The target was a VOC domain-containing protein.

Target sequence: MNPVIHFEMPYEDRERMAAFYRSAFGWQTQMLGPEMGNYVLATTTETETGDRGPTQPGAINGGFYGKHPDWPAQHPSVVIGVDDIRAAMEKVSASGGQVLGEPMEIPGVGHYVSFMDPEGNRVSMLQPLPRG

Starting nanobody, numbered sequentially rather than by an antibody scheme: QVQLQESGGGLVQAGGSLRLSCAASGSKYVPYRSGWYRQAPGKQRELLASINVLDKTKYADSVKDRFTISRDNAKNTVYLQINSLKPEDTAVYYCNSIYDPSTFLSEEYWGQGTQVTVSS

Computed backbone of the complex, before any changes:
Amino acid sequence: MNPVIHFEMPYEDRERMAAFYRSAFGWQTQMLGPEMGNYVLATTTETETGDRGPTQPGAINGGFYGKHPDWPAQHPSVVIGVDDIRAAMEKVSASGGQVLGEPMEIPGVGHYVSFMDPEGNRVSMLQPLPRG
Amino acid sequence: QVQLQESGGGLVQAGGSLRLSCAASGSKYVPYRSGWYRQAPGKQRELLASINVLDKTKYADSVKDRFTISRDNAKNTVYLQINSLKPEDTAVYYCNSIYDPSTFLSEEYWGQGTQVTVSS
């Protein structure tokens, strides 16, 4: 069983989005630069030092990514943690999904790829780096 | 890495047709969005047609009645059917694919281009 470990939501104005979630829900954000696609890391729950993740059971942290005005289907989505991203990609394809390209290595995080489920939702998978 | 290879260009008489192909190698998986562009000498590259993973298509007004984009996921190939060709359609035609727009950097790839020349 593979859990949801992250979420992603699109923005048009990342400062406006960050301010909204901070004001309404107390989220913290870290704005990444252009070299990281202007991604925003969103902290929704306290995390322990290191790679131990959220301290509250069932809580997840997320990120905000920039919308492209000409691309459809940019909605909030989840990221599913997987043990072996290549095996997961094959299972997604065999189960009626459409994997979107090859996995990307995210430095310090793991291997990431998106897919379309059979309902046309865009969802992502992450194989986290091994814990030390 | 994904590599895109265009084919199907060439010399054709005005009024003729060509079918351009864009074959992807280096992955058996599909792109989120693919498009066909062209660039004539001394002009900017222009988007002609696009198709996304949900089979939604868009066309530039200048070509919407003559050009048709399609794809064949089994062959990992995107096509552009170009009909009723005119001398002003003479250009290098490029394909472009974007695999995942939601990550830190878009996975965007371009082919090397294929020449289409339309004679009077």
């Amino acid at each position: 069983m593979n859990p949801v470990i992250h979420f992603e939501m699109p923005y048009e104005d990342r400062e406006r989005m960050a301010a909204f979630y901070r004001s309404a829900f107390g989220w913290q954000t870290q704005m990444l630069g252009p070299e990281m696609g202007n991604y925003v890391l969103a902290t929704t729950t306290e995390t322990e030092t290191g790679d131990r993740g959220p301290t509250q059971p069932g809580a997840i942290n997320g990120g905000f990514y920039g919308k492209h005005p000409d691309w459809p289907a940019q909605h909030p989505s989840v990221v599913i943690g997987v043990d072996d991203i290549r095996a997961a990609m094959e299972k997604v394809s065999a189960s009626g999904g459409q994997v979107l390209g090859e996995p990307m290595e995210i430095p310090g995080v793991g291997h990431y790829v998106s897919f379309m489920d059979p309902e046309g939702n865009r969802v992502s998978m992450l194989q986290p780096l091994p814990r030390g | 890495q994904v590599q895109l290879q265009e084919s199907g260009g060439g010399l054709v008489q005005a009024g003729g047709s060509l079918r351009l192909s864009c074959a992807a190698s280096g992955s058996k998986y599909v792109p989120y969005r693919s498009g066909w562009y062209r660039q004539a000498p001394g002009k900017q590259r222009e988007l002609l047609a696009s198709i996304n993973v949900l089979d939604k298509t868009k066309y530039a007004d200048s070509v919407k009645d003559r050009f048709t984009i399609s794809r064949d996921n089994a062959k990992n190939t995107v096509y552009l059917q170009i009909n009723s060709l005119k001398p002003e359609d003479t250009a290098v035609y490029y394909c472009n694919s974007i695999y995942d727009p939601s990550t830190f950097l878009s996975e965007e790839y371009w082919g090397q281009g294929t020449q289409v020349t339309v004679s009077s």

All structures and outcomes described here were computed predictions, and none was measured in an assay.

The first trial, p.Tyr32Val/p.Asp100Ser, altered two binder loops. In CDR1, Tyr32 had touched target Trp71, Leu100 and Arg122 and hydrogen-bonded to the Pro72 backbone; in CDR3, Asp100 had bonded to target Ser114. The prediction flagged a possible affinity gain, and the variant became the working design. Val32 still met Trp71 and Leu100, Ser100 lay against Trp71 and hydrogen-bonded to Arg122, and binder Arg33 gained a salt bridge with target Asp70. Smaller side chains may have let the loops settle closer, although neither mutation was isolated.

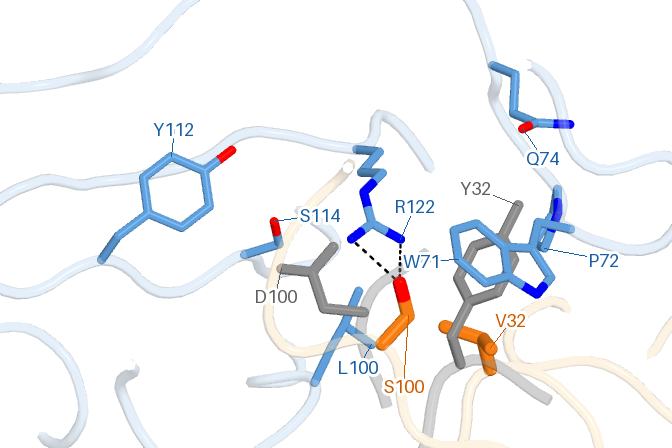
The p.Tyr32Val/p.Asp100Ser sites near target Trp71, Leu100, Ser114 and Arg122, with old side chains gray, new ones orange and target residues blue. Here and below, any dashes link polar atoms that lie close in one sampled model; the text follows the consensus of the predictions, so the two can differ.

Next, p.Leu105Tyr replaced a CDR3 leucine that rested on target Met104. It did essentially nothing to predicted binding and was set aside. Tyrosine also met Met104, suggesting that either side chain could supply this hydrophobic contact.

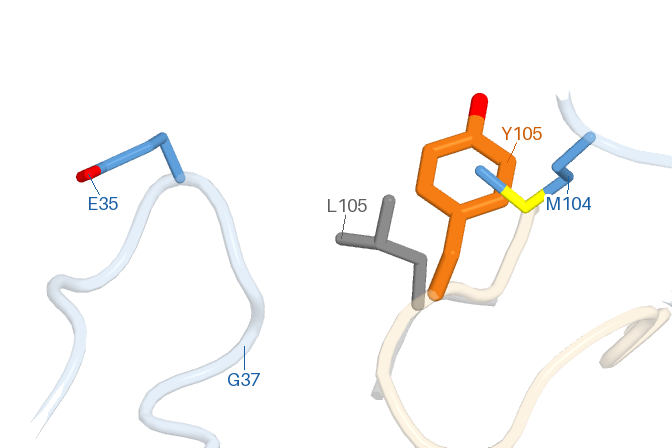
The p.Leu105Tyr site with target Glu35, Gly37 and Met104.

In p.Tyr29Ser/p.Tyr99Glu, CDR1 Tyr29 had covered target Met89, Val99, Gly101 and Glu102, whereas CDR3 Tyr99 had only grazed target Leu100. Here the mutations lowered predicted binding and were discarded. Ser29 retained only Gly101, and Glu99 remained peripheral. Lost aromatic packing was a plausible cause, but the added charge could also have contributed.

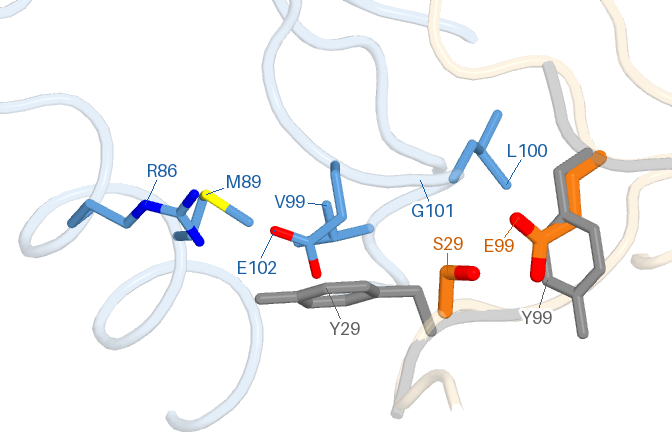
The p.Tyr29Ser/p.Tyr99Glu sites with target Met89, Val99, Leu100, Gly101 and Glu102.

The mutation p.Ser106Ala removed the hydroxyl from a CDR3 serine lying against target Trp71. It left modelled binding about unchanged and was not retained. Alanine preserved the contact, so the hydroxyl appeared dispensable.

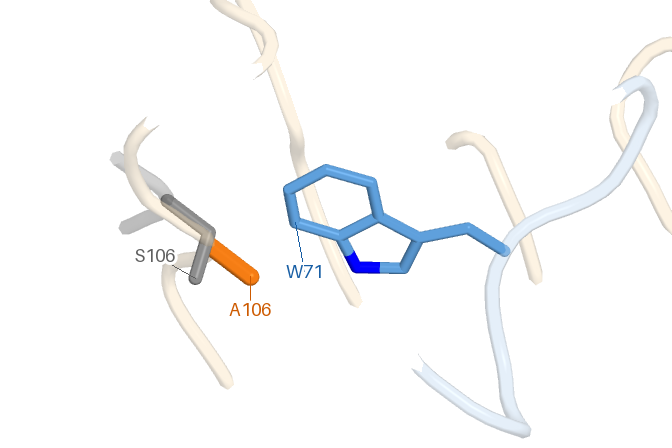
The p.Ser106Ala site beside target Trp71.

With p.Ile98Glu, a charge replaced a CDR3 isoleucine that scarcely reached target Trp71. Predicted affinity came out ahead of the working design, and the mutation was kept. Glu98 both packed against Trp71 and hydrogen-bonded to it, presumably at the indole NH. This seemed to outweigh the loss of the salt bridge between binder Arg33 and target Asp70.

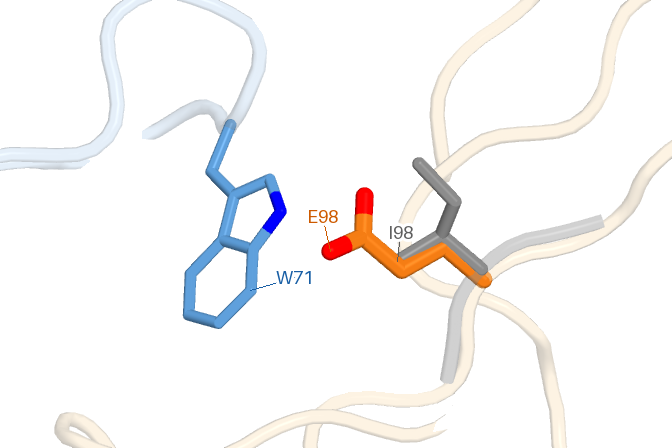
The p.Ile98Glu site beside target Trp71.

The following trial, p.Pro101Trp, changed a CDR3 proline that contacted target Gly101 and Met104 and hydrogen-bonded through its backbone to Ser114. Computed affinity decreased, so proline stayed. Tryptophan kept these interactions and added target Glu102, leaving the result unexplained by contacts. Proline's restricted backbone may have helped to hold the loop in shape.

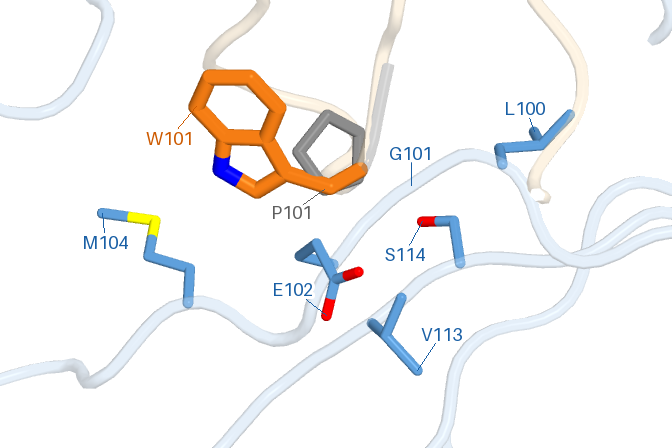
The p.Pro101Trp site with target Gly101, Glu102, Met104 and Ser114.

Binder Leu105, by then touching target Met36 and Met104, was revisited with p.Leu105Ile. The prediction flagged this as possibly neutral for affinity, and leucine remained. Isoleucine met only Met104, implying that the Met36 contact from this position mattered little.

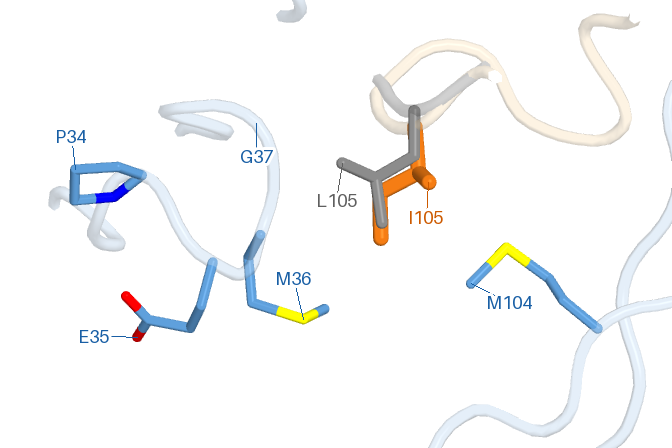
The p.Leu105Ile site with target Met36, Gly37 and Met104.

The pair p.Asn52Gln/p.Ser100Met lengthened CDR2 Asn52, which sat on target Pro72, and binder Ser100, which touched target Trp71 and hydrogen-bonded to Arg122 and the Leu100 backbone. Its effect on predicted binding was to reduce it greatly, and it was dropped. Gln52 still met Pro72, but Met100 pressed against Arg122 without hydrogen-bonding to it. Binder Val32 also lost Trp71, while binder Val53 and Leu54 lost Pro72. Methionine may have crowded a small polar site, although glutamine's share was unknown.

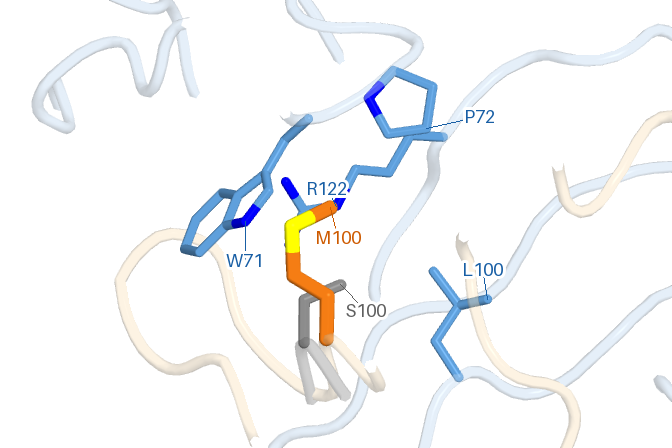
The p.Ser100Met site with target Trp71, Pro72, Leu100 and Arg122.

In CDR3, p.Thr103Tyr/p.Leu105Tyr replaced a threonine that contacted target Glu8, Tyr65 and Arg122, with a hydrogen bond to Glu8, and the leucine on target Met36 and Met104. Here predicted binding rose, and both mutations were carried forward. Tyr103 kept the same packing partners, exchanging the Glu8 hydrogen bond for a backbone bond to target His68; Tyr105 touched only Met104. Because p.Leu105Tyr alone had been neutral in an earlier background, the ring at 103 probably supplied the gain, offering a broad face to the target's tyrosine and arginine.

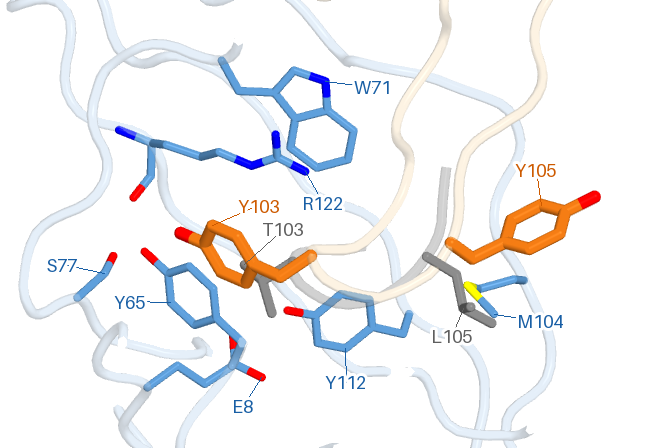
The p.Thr103Tyr/p.Leu105Tyr sites with target Glu8, Tyr65, Met104 and Arg122.

CDR1 was then trimmed by p.Tyr29Phe/p.Val32Ala. Besides its packing, Tyr29 had hydrogen-bonded to target Arg86 and Glu102, while Val32 had leaned on target Trp71. The pair greatly weakened modelled binding and was rejected. Phe29 kept the packing but neither bond, and Ala32 lost Trp71, merely brushing target Pro72 and Leu100. Either deficit, or both, could have been responsible.

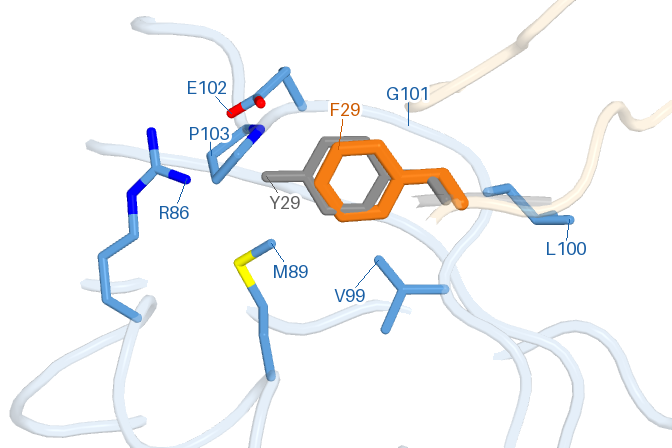
The p.Tyr29Phe site with target Arg86, Met89, Val99 and Glu102.

The mutation p.Tyr103Ile removed the binder ring lying among target Glu8, Tyr65 and Arg122. Predicted affinity came out behind the working design, which kept tyrosine. Isoleucine touched target Glu8, Tyr39 and Tyr65 but lost Arg122 and the His68 bond, supporting the inference that a flat ring suited this surface better than a branched side chain.

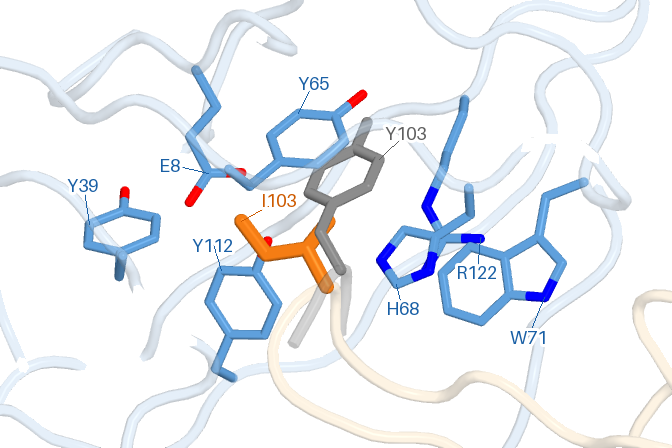
The p.Tyr103Ile site with target Glu8, Tyr39, Tyr65, His68 and Arg122.

Aromatic residues were exchanged in p.Tyr29Trp/p.Tyr103Phe, where binder Tyr29 had covered the patch around target Met89 and binder Tyr103 had met target Glu8, Tyr65 and Arg122. Computed affinity increased, and both mutations entered the working design. Trp29 covered the same patch and hydrogen-bonded to target Glu102, though not Arg86. Phe103 retained Tyr65 and Arg122, and binder Lys28 gained a salt bridge with target Glu90. The indole may have helped by combining a larger surface with a donor, but the two contributions were not separated.

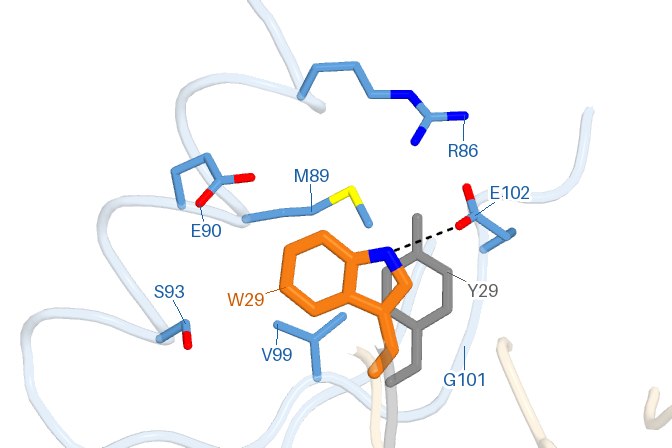
The p.Tyr29Trp site with target Met89, Glu90, Val99, Gly101 and Glu102.

Next, p.Tyr105His altered the binder ring resting on target Met104. The prediction flagged little likely change in affinity, and tyrosine stayed. Histidine maintained that contact, again suggesting a tolerant position.

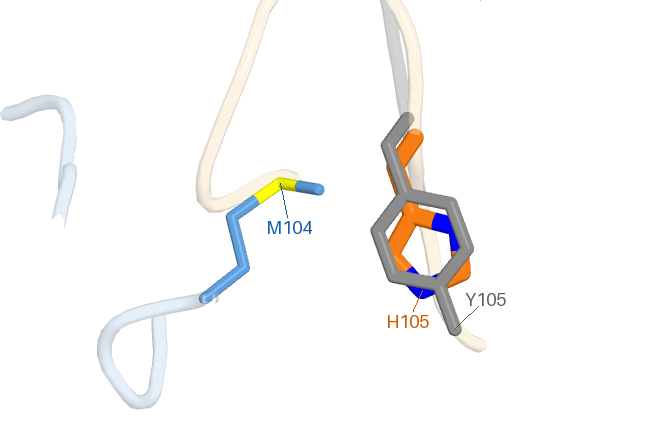
The p.Tyr105His site beside target Met104.

The pair p.Asn52Tyr/p.Ser106Trp enlarged binder residues that touched target Pro72 and Trp71, respectively. Its predicted effect was to reduce binding, and neither mutation was kept. Tyr52 additionally reached target Asp70 and Trp71, and Trp106 reached His68. However, binder Glu98 no longer packed against Trp71, nor binder Phe104 against target Ile106, so the added bulk may have displaced more useful contacts.

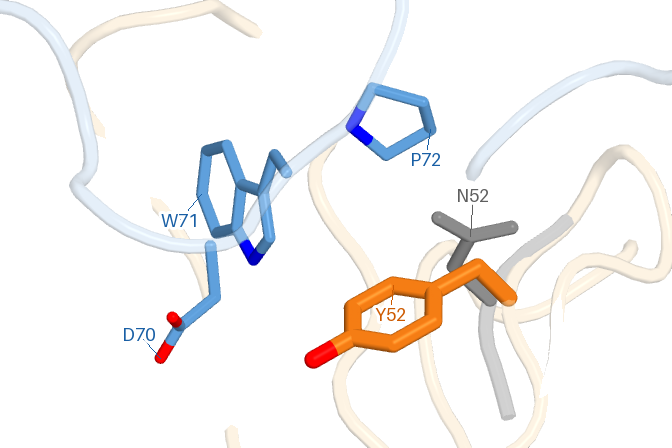
The p.Asn52Tyr site with target Asp70, Trp71 and Pro72.

In CDR2, p.Val53Ile extended a valine nestled among target Gln98, Leu100 and Met116. Here the mutation lowered modelled binding and was discarded. Isoleucine traded Leu100 for target Pro72, and the binder's framework Asn73 lost its hydrogen bond to Gln98. Even one extra carbon apparently disturbed a close fit.

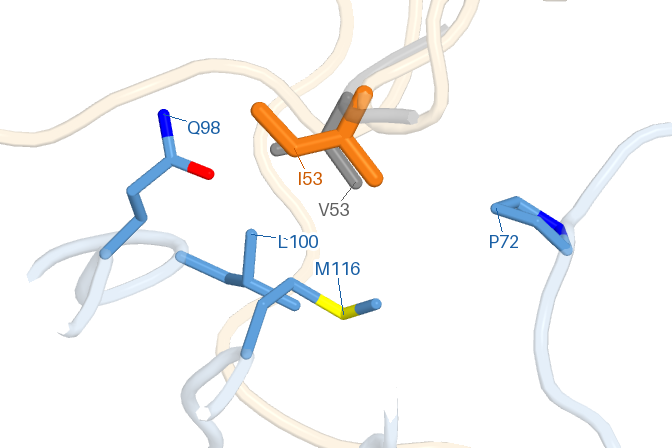
The p.Val53Ile site with target Pro72, Gln98, Leu100 and Met116.

Both binder residues changed by p.Val32Phe/p.Ser106Met had lain against target Trp71. The pair sharply weakened predicted binding and was not adopted. Phe32 contacted target Trp71, Pro72, Leu100 and Arg122, and Met106 stayed on Trp71, but binder Glu98 lost both its hydrogen bond and its packing there. Crowding around the tryptophan seemed likely, although it could not be assigned to either mutation alone.

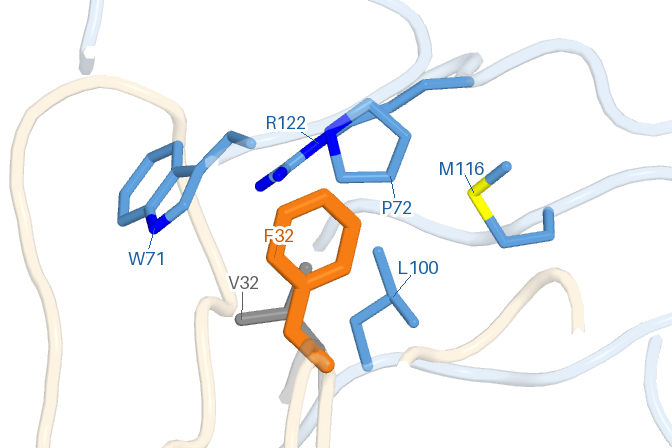
The p.Val32Phe site with target Trp71, Pro72, Leu100 and Arg122.

The best design overall was therefore that of the twelfth trial, differing from the start by p.Tyr29Trp/p.Tyr32Val/p.Ile98Glu/p.Asp100Ser/p.Thr103Phe/p.Leu105Tyr. It was predicted to bind far better than the starting nanobody, and its interface was modelled with confidence.

Final sequence: QVQLQESGGGLVQAGGSLRLSCAASGSKWVPVRSGWYRQAPGKQRELLASINVLDKTKYADSVKDRFTISRDNAKNTVYLQINSLKPEDTAVYYCNSEYSPSFFYSEEYWGQGTQVTVSS

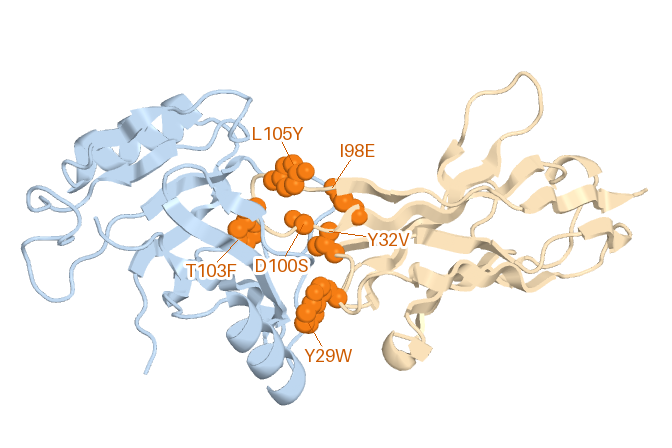
The whole final complex, with the target pale blue, the binder pale orange and side chains that differ from the start as orange spheres.

Taken together, the predictions favored aromatic residues at two binder sites: a ring with a hydrogen-bond donor at 29, against target Met89 and Glu102, and phenylalanine or tyrosine at 103, against target Tyr65 and Arg122. Around target Trp71 and Arg122, they favored modest size and well-placed polar groups, supplied by binder Val32, Glu98 and Ser100, although the evidence at 29, 32 and 100 came only from paired mutations. Binder Pro101 and Val53 were best left in place, whereas position 105 tolerated every replacement tried and 106 accepted alanine. The changes to avoid were those in the disfavored variants: shrinking 29 or removing its donor, moving 32 to alanine or phenylalanine, losing the ring at 103, and adding bulk at 52, 53, 100, 101 or 106, even where the larger side chain reached more of the target.